A helical minibinder against an aromatic-ring-hydroxylating dioxygenase

The surface covered by this binder consists of a loop, a short strand and a helix on an aromatic-ring-hydroxylating dioxygenase from Sphingomonadales. It mixes aliphatic side chains with charged ones, and the 63-residue binder lays its first and third helices across it. All structures and effects on binding described here come from computation rather than measurement.

Target sequence: MRGPSIADVEAFLVDEARLLDARDWNAWNQLFTPDGIYWVPAQPGQKDPLRHVSLIYEDALLREVRIRRFDDRNAFSLQGGPRGWRMVANVRIDSSDPLAGTLTASSRLIAAEYQRERVTRFEAFVTHRLVIQEGQLRIALKRVELLDCDAAHGDISLYL

Starting binder sequence: SEEQDDLFLYRMRILQRLEVTGSDEEVINYYEEMLQEFRDDPEIRKLIEKYYKKYLKRIEERQ

Folding the sequences together gives this model.
């Protein structure tokens, strides 16, 4: 079986972005494999989270705890809560292993969140390591390298 | 509780930085302090124990 097409990967990333814009953190979290990692490095080109600190490095257990802490007011409460907006572009399949059922994709992300009369924006180089399981894509690793990853950051109170 | 979750997340962030910057003794002491701090929260304590076991295996393999 050949791996997913670029259109399949684009559709997956668009669907992921829609979940994140809706702040449906639980549905987004279900896109990960059980041992999947969400990683926001603190230096450009950082390859080893054990050799340099990261802004965020979360396995499933940490994501579950942090998701419980988010103000998860679902779609009906979005008018009074934060509103998210994302563009995902320049999607590429960087490598593919059809026998292992894995692939690596890169993309660019602009993410914005409107809250309390302010918009906070993030720009990132994003890498997804994806696993193909029973005809569906799952995230083994999402690496979000912010354009300004080595700047001073406060708490990043959303998933990118 | 919400307060315990917030404290745990804060502690984990410090611990992850300490695993990069600190000695093995400092990391082990921090894990032990976390286990005592959360002794009355079995769910969080179980999470700490899982991370602690994984860490201990990693440093043992380094030797």
């Amino acid at each position: 079986m050949r791996g997913p097409s670029i259109a399949d990967v684009e559709a997956f990333l668009v669907d992921e972005a829609r979940l994140l814009d809706a702040r449906d953190w639980n549905a987004w979290n279900q896109l990960f494999t059980p041992d999947g990692i969400y990683w926001v490095p603190a230096q450009p080109g950082q390859k080893d989270p054990l050799r340099h600190v990261s802004l965020i490095y979360e396995d499933a257990l940490l994501r579950e705890v942090r998701i419980r802490r988010f103000d998860d007011r679902n779609a009906f409460s979005l008018q009074g809560g934060p509103r998210g907006w994302r563009m995902v572009a320049n999607v590429r399949i960087d490598s593919s292993d059809p026998l292992a059922g894995t692939l690596t994709a890169s993309s660019r992300l602009i993410a914005a969140e409107y809250q309390r009369e302010r918009v906070t924006r993030f720009e990132a180089f994003v890498t997804h390591r994806l696993v193909i399981q029973e005809g569906q894509l799952r995230i083994a690793l999402k690496r979000v390298e912010l354009l300004d990853c080595d700047a001073a950051h406060g708490d990043i109170s959303l998933y990118l | 509780s919400e307060e315990q979750d917030d404290l745990f997340l804060y502690r984990m962030r410090i611990l992850q930085r300490l695993e990069v910057t600190g000695s093995d003794e400092e990391v082990i002491n921090y894990y032990e302090e976390m286990l005592q701090e959360f002794r009355d929260d079995p769910e969080i304590r179980k999470l700490i124990e899982k991370y602690y076991k994984k860490y201990l295996k990693r440093i043992e393999e380094r030797q």

On the target, the loop runs from Leu50 to Ser54 and the strand from Leu55 to Glu58. Asp59 leads toward the helix, which presents Leu61, Leu62 and Val65, followed by Arg66, Arg68 and Arg69. Each candidate adds mutations to the working design, the best binder so far, and is compared with it.

The first candidate is L9I+Q16Y. Binder Leu9 rests against target Val65 and Arg66, while Gln16 hydrogen-bonds to the backbone of target Tyr57. The pair is predicted to be strongly deleterious and is discarded. Isoleucine keeps both neighbours, and tyrosine trades the backbone bond for contact with target Tyr57 and Leu62 and a bond to Asp59. The cost may lie in that trade or in isoleucine's branched shape, which suits helices less well.

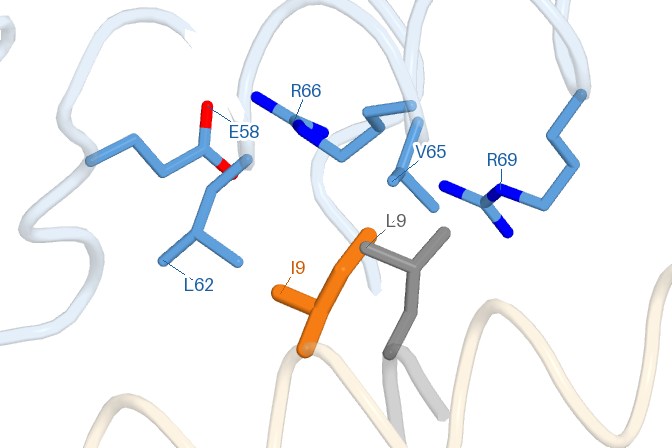
L9I near target Val65 and Arg66, with the old side chain gray, the new one orange and target residues blue. Each close-up shows one of several predicted models, with close polar atoms joined by dashes; the discussion ignores those that don't recur across predictions.

In R17H+E43Y, the binder gives up Arg17, which touches target Val53, and Glu43, which has no steady partner. The change is predicted to be beneficial and becomes the working design. The binder shifts, with His17 hydrogen-bonding to the backbone of target Leu50 and Arg51, and Tyr43 lying against target Arg68. Binder Arg13 also bonds to the backbone of target Leu55, although Gln16 loses its bond. Either new ring could be responsible, by anchoring one end of the site.

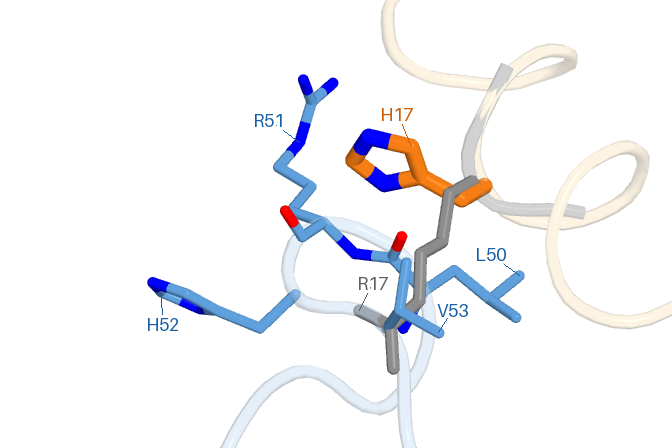
R17H beside target Leu50, Arg51 and Val53, with the old binder laid onto the new pose.

E2K+Y51R replaces binder Glu2, now against target Arg69 and Asp72, and Tyr51, which hydrogen-bonds to target Asp59 and covers Leu61 and Leu62. This candidate is predicted to be harmful and is set aside. The lysine brings positive charge close to target Arg69, and the new arginine finds no lasting partner. Both repulsion and lost packing are plausible causes.

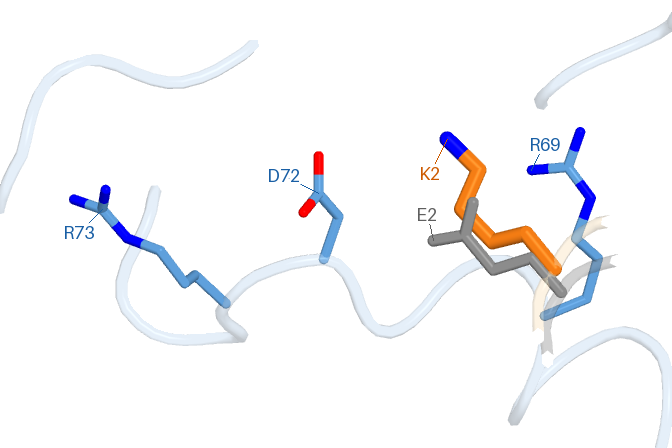
E2K beside target Arg69, Asp72 and Arg73.

Next comes D5Y+K50I. Binder Asp5 forms a salt bridge with target Arg68 and touches Val65 and Arg69, whereas binder Lys50 only grazes target Leu61. The mutations are predicted to be helpful, and both are kept. Tyr5 lies against the aspartate's former neighbours, Ile50 settles on target Leu61, and binder Tyr43 gains contact with target Val65 and a hydrogen bond to Arg68. Better cover of nonpolar surface appears to outweigh the lost salt bridge.

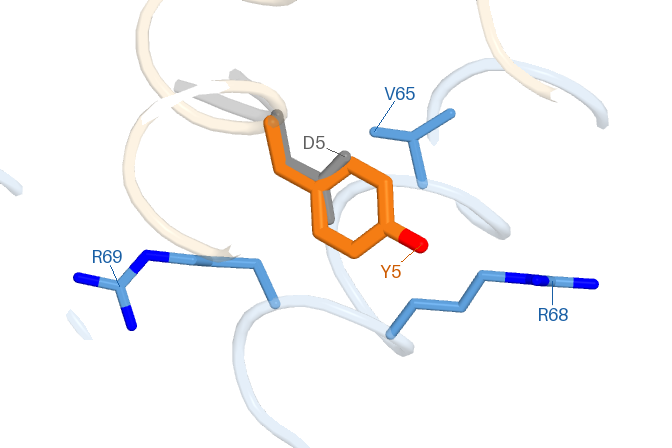
D5Y among target Val65, Arg68 and Arg69.

E2A+I44L alters binder Glu2, which at this stage forms a salt bridge with target Arg69, and Ile44, which makes no steady target contact. The result is predicted to be beneficial and is carried forward. Ala2 still touches target Arg69 and adds a backbone hydrogen bond to Asp72, while Leu44 reaches target Val65. Moving the side-chain branch outward may help enclose that valine, though the two effects cannot be separated.

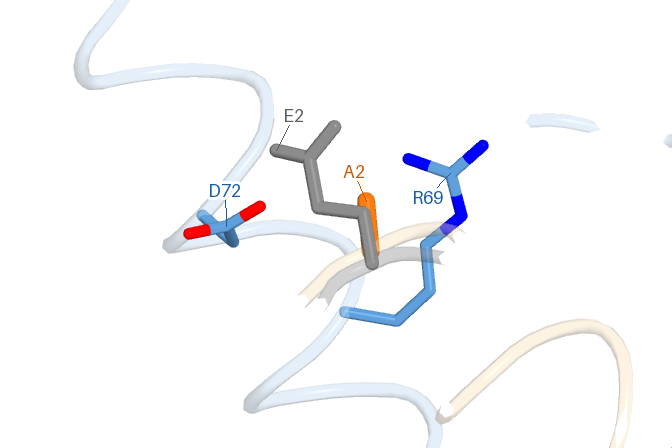
E2A beside target Arg69 and Asp72.

L44Y+L47E exchanges two binder leucines, Leu44 on target Val65 and Leu47 on target Leu61. It is predicted to be very harmful, so the leucines stay. The tyrosine merely brushes target Val65 and Arg68, and the glutamate lies against Leu61 and Val65. A carboxylate probably sheds water there without finding a compensating partner.

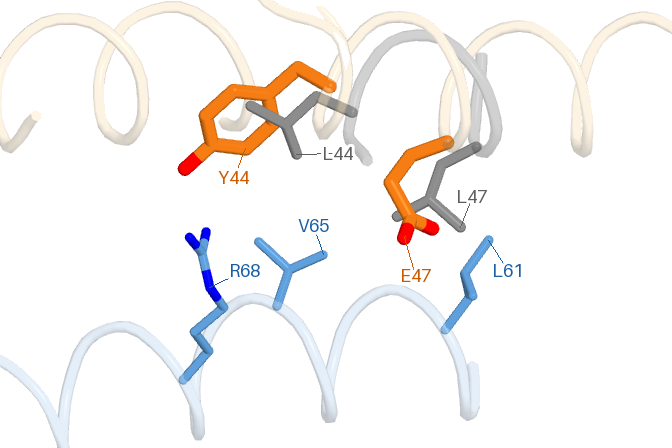
L44Y+L47E near target Leu61, Val65 and Arg68.

Y5L+L44D removes the binder's Tyr5 ring from target Val65, Arg68 and Arg69, and its Leu44 from the same valine. Predicted to be strongly deleterious, it is dropped. Leu5 has only a glancing contact with target Asp155, while Asp44 forms a salt bridge with target Arg69. The ion pair seems a poor replacement for the packing around the valine.

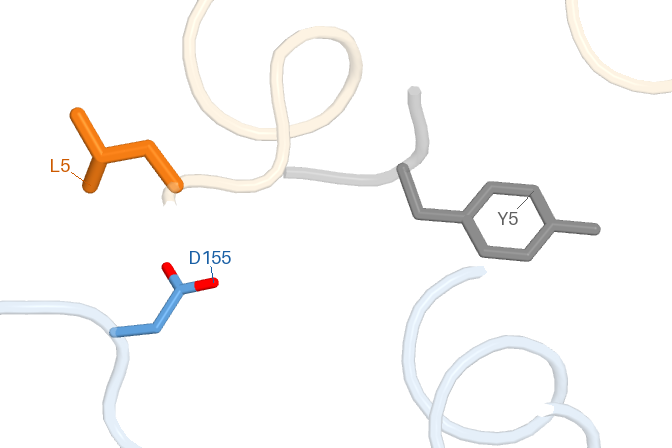
Y5L near target Asp155, with the old binder laid onto the new pose.

Y5W+F8L enlarges that same ring and shrinks binder Phe8, which spans target Leu62 and Val65. The combination is predicted to be highly harmful and is not adopted. Tryptophan keeps the tyrosine's partners, but Leu8 misses target Leu62, and binder Tyr43 and Leu44 both leave target Val65. The larger ring may crowd its neighbours, or the leucine may leave a gap.

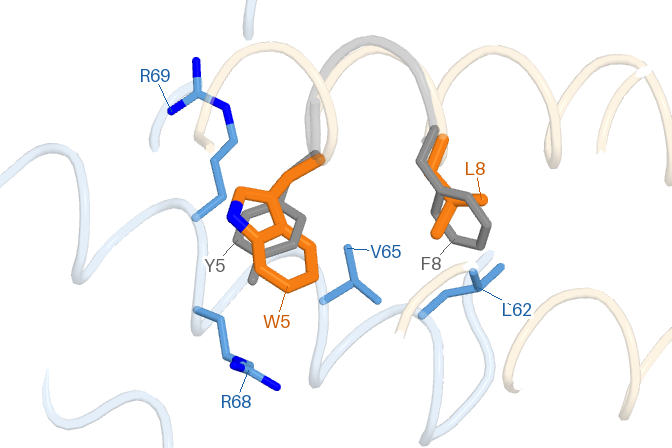
Y5W+F8L with target Leu62, Val65, Arg68 and Arg69.

In L9I+M12W, the outgoing binder residues are Leu9, now against target Leu62, Val65 and Arg66, and Met12, against target Leu62. The effect is predicted to be severely deleterious, and the working design stands. Trp12 retains the contact with target Leu62, but binder Ile9 and Tyr51 lose it. Both candidates containing L9I fare badly, which casts suspicion on isoleucine without isolating it.

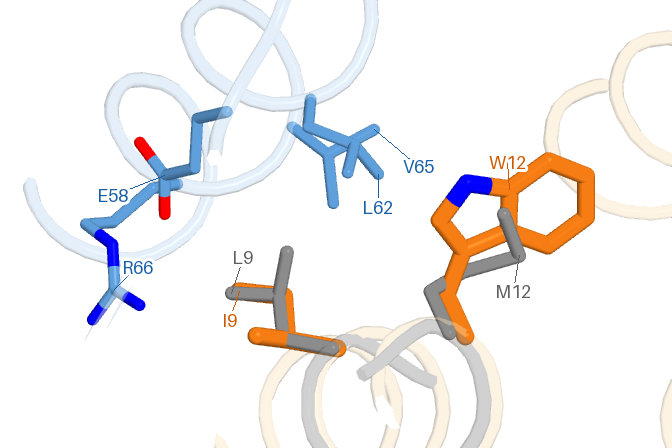
L9I+M12W near target Leu62, Val65 and Arg66.

H17E+Y43I changes binder His17, bonded to the backbone of the target loop, and Tyr43, which meets target Val65 and Arg68. Together they are predicted to be very harmful, and neither is kept. Glu17 touches only target Val53, and Ile43 has no steady partner. Neither replacement side chain normally donates hydrogen bonds, which may loosen both ends of the interface.

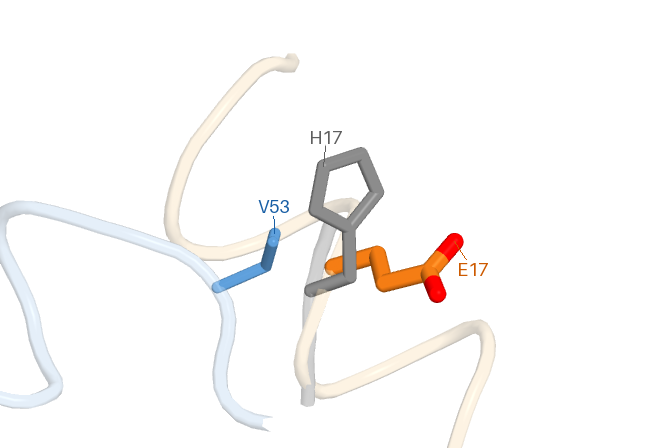
H17E beside target Val53, with the old binder laid onto the new pose.

R58K+E61A concerns binder Arg58 and Glu61, neither of which steadily touches the target in the working design. The pair is predicted to be neutral and is not carried forward. The new residues also stay clear of the target, which probably explains the indifference.

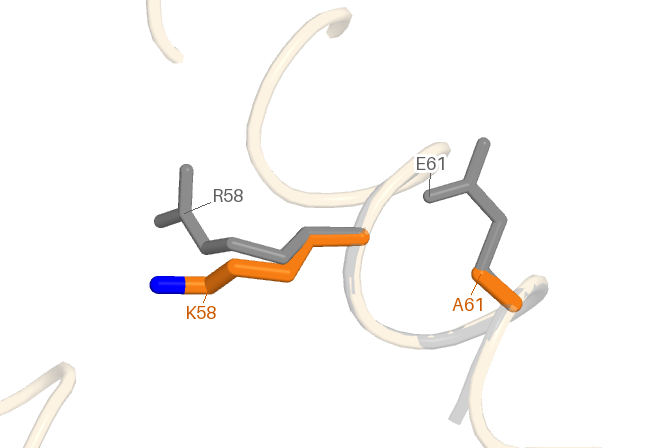
R58K+E61A, with no target residue close enough to be drawn.

L9R+R13I swaps the character of two binder positions: Leu9, on the target helix, and Arg13, bonded to the backbone of target Leu55. The swap is predicted to be strongly deleterious and is rejected. Arg9 takes over the backbone bond but sits near target Arg66, while Ile13 touches target Val53. Putting like charges together in place of nonpolar packing is a likely penalty.

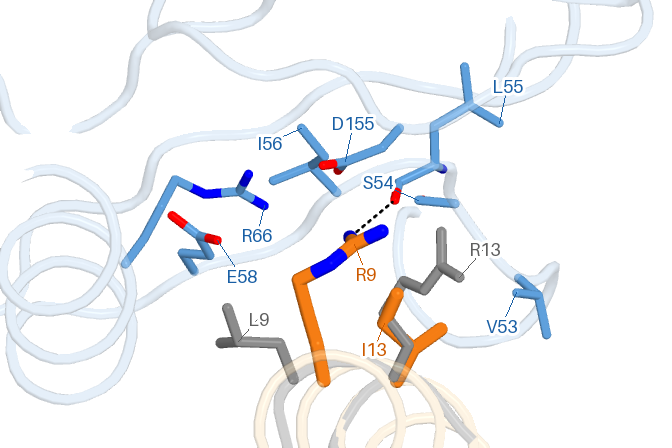
L9R+R13I near target Val53, Leu55 and Arg66.

With Y5I+H17E, the binder exchanges Tyr5 on the target helix and His17 on the target loop. This is predicted to be highly harmful, so both rings remain. Ile5 reaches only target Arg69, and Glu17 again touches target Val53 without bonding to the loop. The reduced cover of the helix and the missing hydrogen bonds could each contribute.

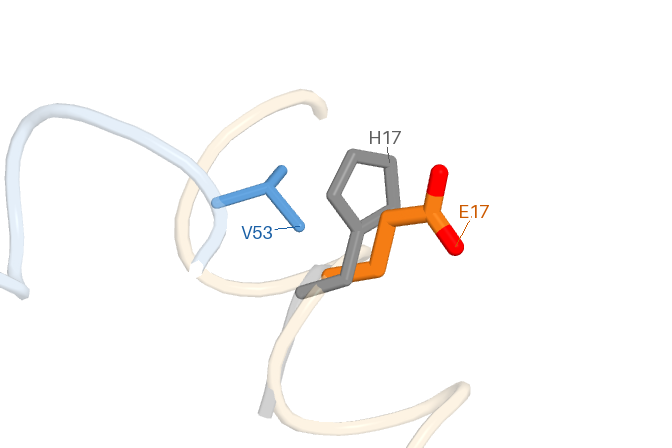
H17E and target Val53, with the old binder superimposed on the new pose.

G22A+L47V alters binder Gly22, a loop residue without steady target contact, and Leu47, on target Leu61. The candidate is predicted to be harmless but no real gain, leaving the working design unchanged. Ala22 stays off the target, and Val47 touches target Leu61 and Val65. A smaller nonpolar residue seems adequate here, although contacts lost elsewhere, including some to target Leu62, would have suggested a penalty.

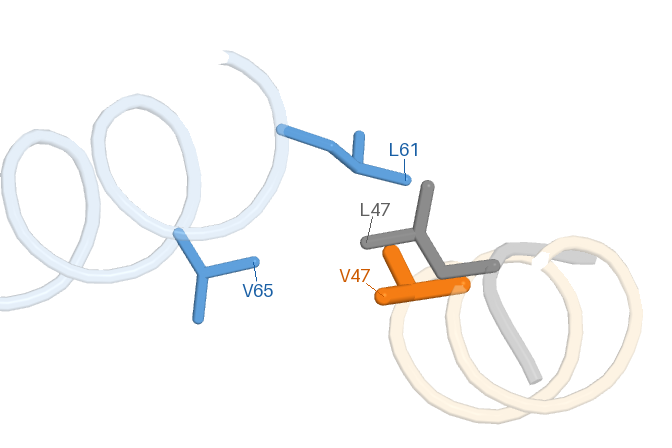
L47V beside target Leu61 and Val65.

D6Q+Y51F neutralizes binder Asp6, which pairs with target Arg69 but lies near Asp155, and removes the hydroxyl that links binder Tyr51 to target Asp59. These modest changes are predicted to be severely deleterious and are discarded. Gln6 only skims target Asp155, while Phe51 keeps the ring's packing without its hydrogen bond. At least one of the two polar links therefore appears important.

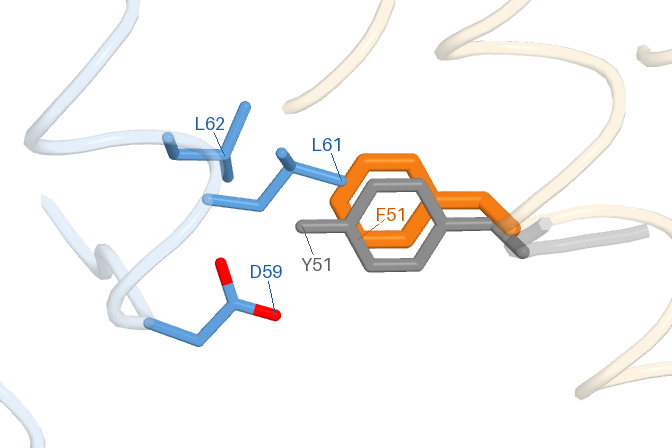
Y51F with target Asp59, Leu61 and Leu62.

L47M+Y51R replaces binder Leu47, on target Leu61, and binder Tyr51, on target Asp59, Leu61 and Leu62. The working design again stands, as the pair is predicted to be very harmful. Methionine touches target Leu61 and Val65, and the arginine forms a salt bridge with target Asp59 but covers neither leucine. Charge pairing alone probably cannot do the tyrosine's job.

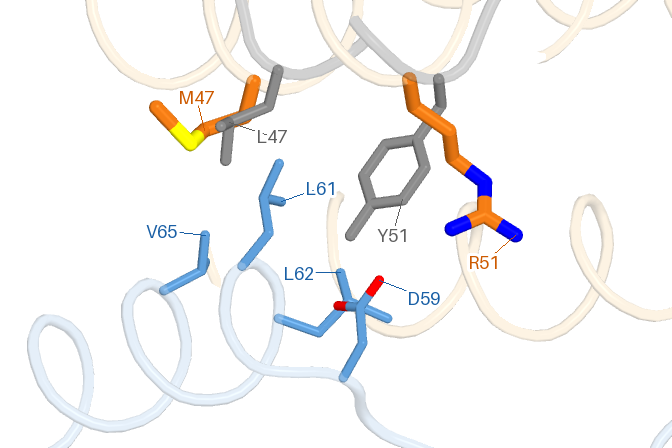
L47M+Y51R near target Asp59, Leu61, Leu62 and Val65.

L9Q+Q16F changes binder Leu9, against target Leu62, Val65 and Arg66, and Gln16, once more bonded to the backbone of target Tyr57. It is predicted to be strongly deleterious and is not kept. Gln9 bonds to the backbone of target Leu62 and touches Val65, while Phe16 lies on target Tyr57 and Leu62. As with tyrosine at position 16, a ring may not repay the lost backbone bond, but both candidates also remove Leu9.

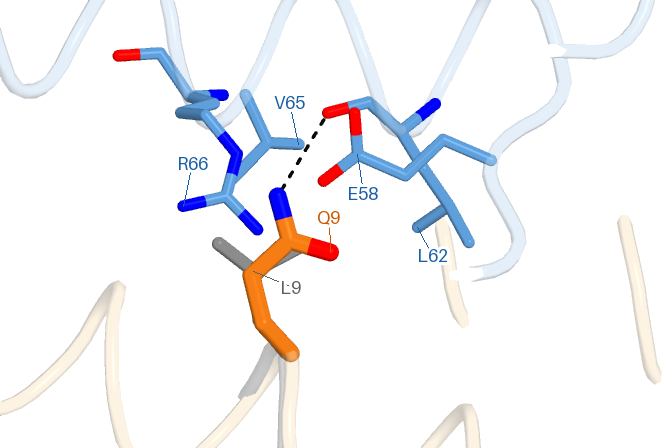
L9Q near target Leu62, Val65 and Arg66.

The best design overall carries E2A+D5Y+R17H+E43Y+I44L+K50I. It is predicted to bind far better than the starting design, and its interface is modelled with confidence.

Final binder sequence: SAEQYDLFLYRMRILQHLEVTGSDEEVINYYEEMLQEFRDDPYLRKLIEIYYKKYLKRIEERQ

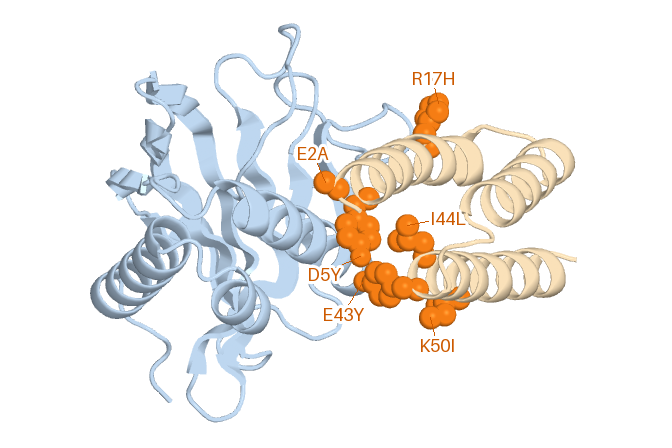
The whole final complex, with the target pale blue, the binder pale orange and side chains that differ from the start as orange spheres.

The predictions favor a binder that covers target Leu61, Leu62 and Val65 with well-fitted nonpolar side chains, here Phe8, Leu9, Met12, Leu44, Leu47 and Ile50, with valine tolerated at position 47. Beside this patch they favor tyrosines at binder positions 5 and 43, whose rings lie against the target's valine and arginines. Alanine suffices at position 2.

The favored polar links join binder His17 to the backbone of the target loop, Arg13 and Gln16 to the backbone of its strand, and Asp6 to target Arg69. Binder Tyr51 supplies both a ring for the target's leucines and a hydroxyl for its Asp59. Since the mutations come in pairs, these individual roles remain inferences. On that evidence, the predictions disfavor charge at binder positions 9, 44 and 47, isoleucine or glutamine at 9, tryptophan at 5 or 12, and replacements that give up the hydrogen bonds around the nonpolar patch.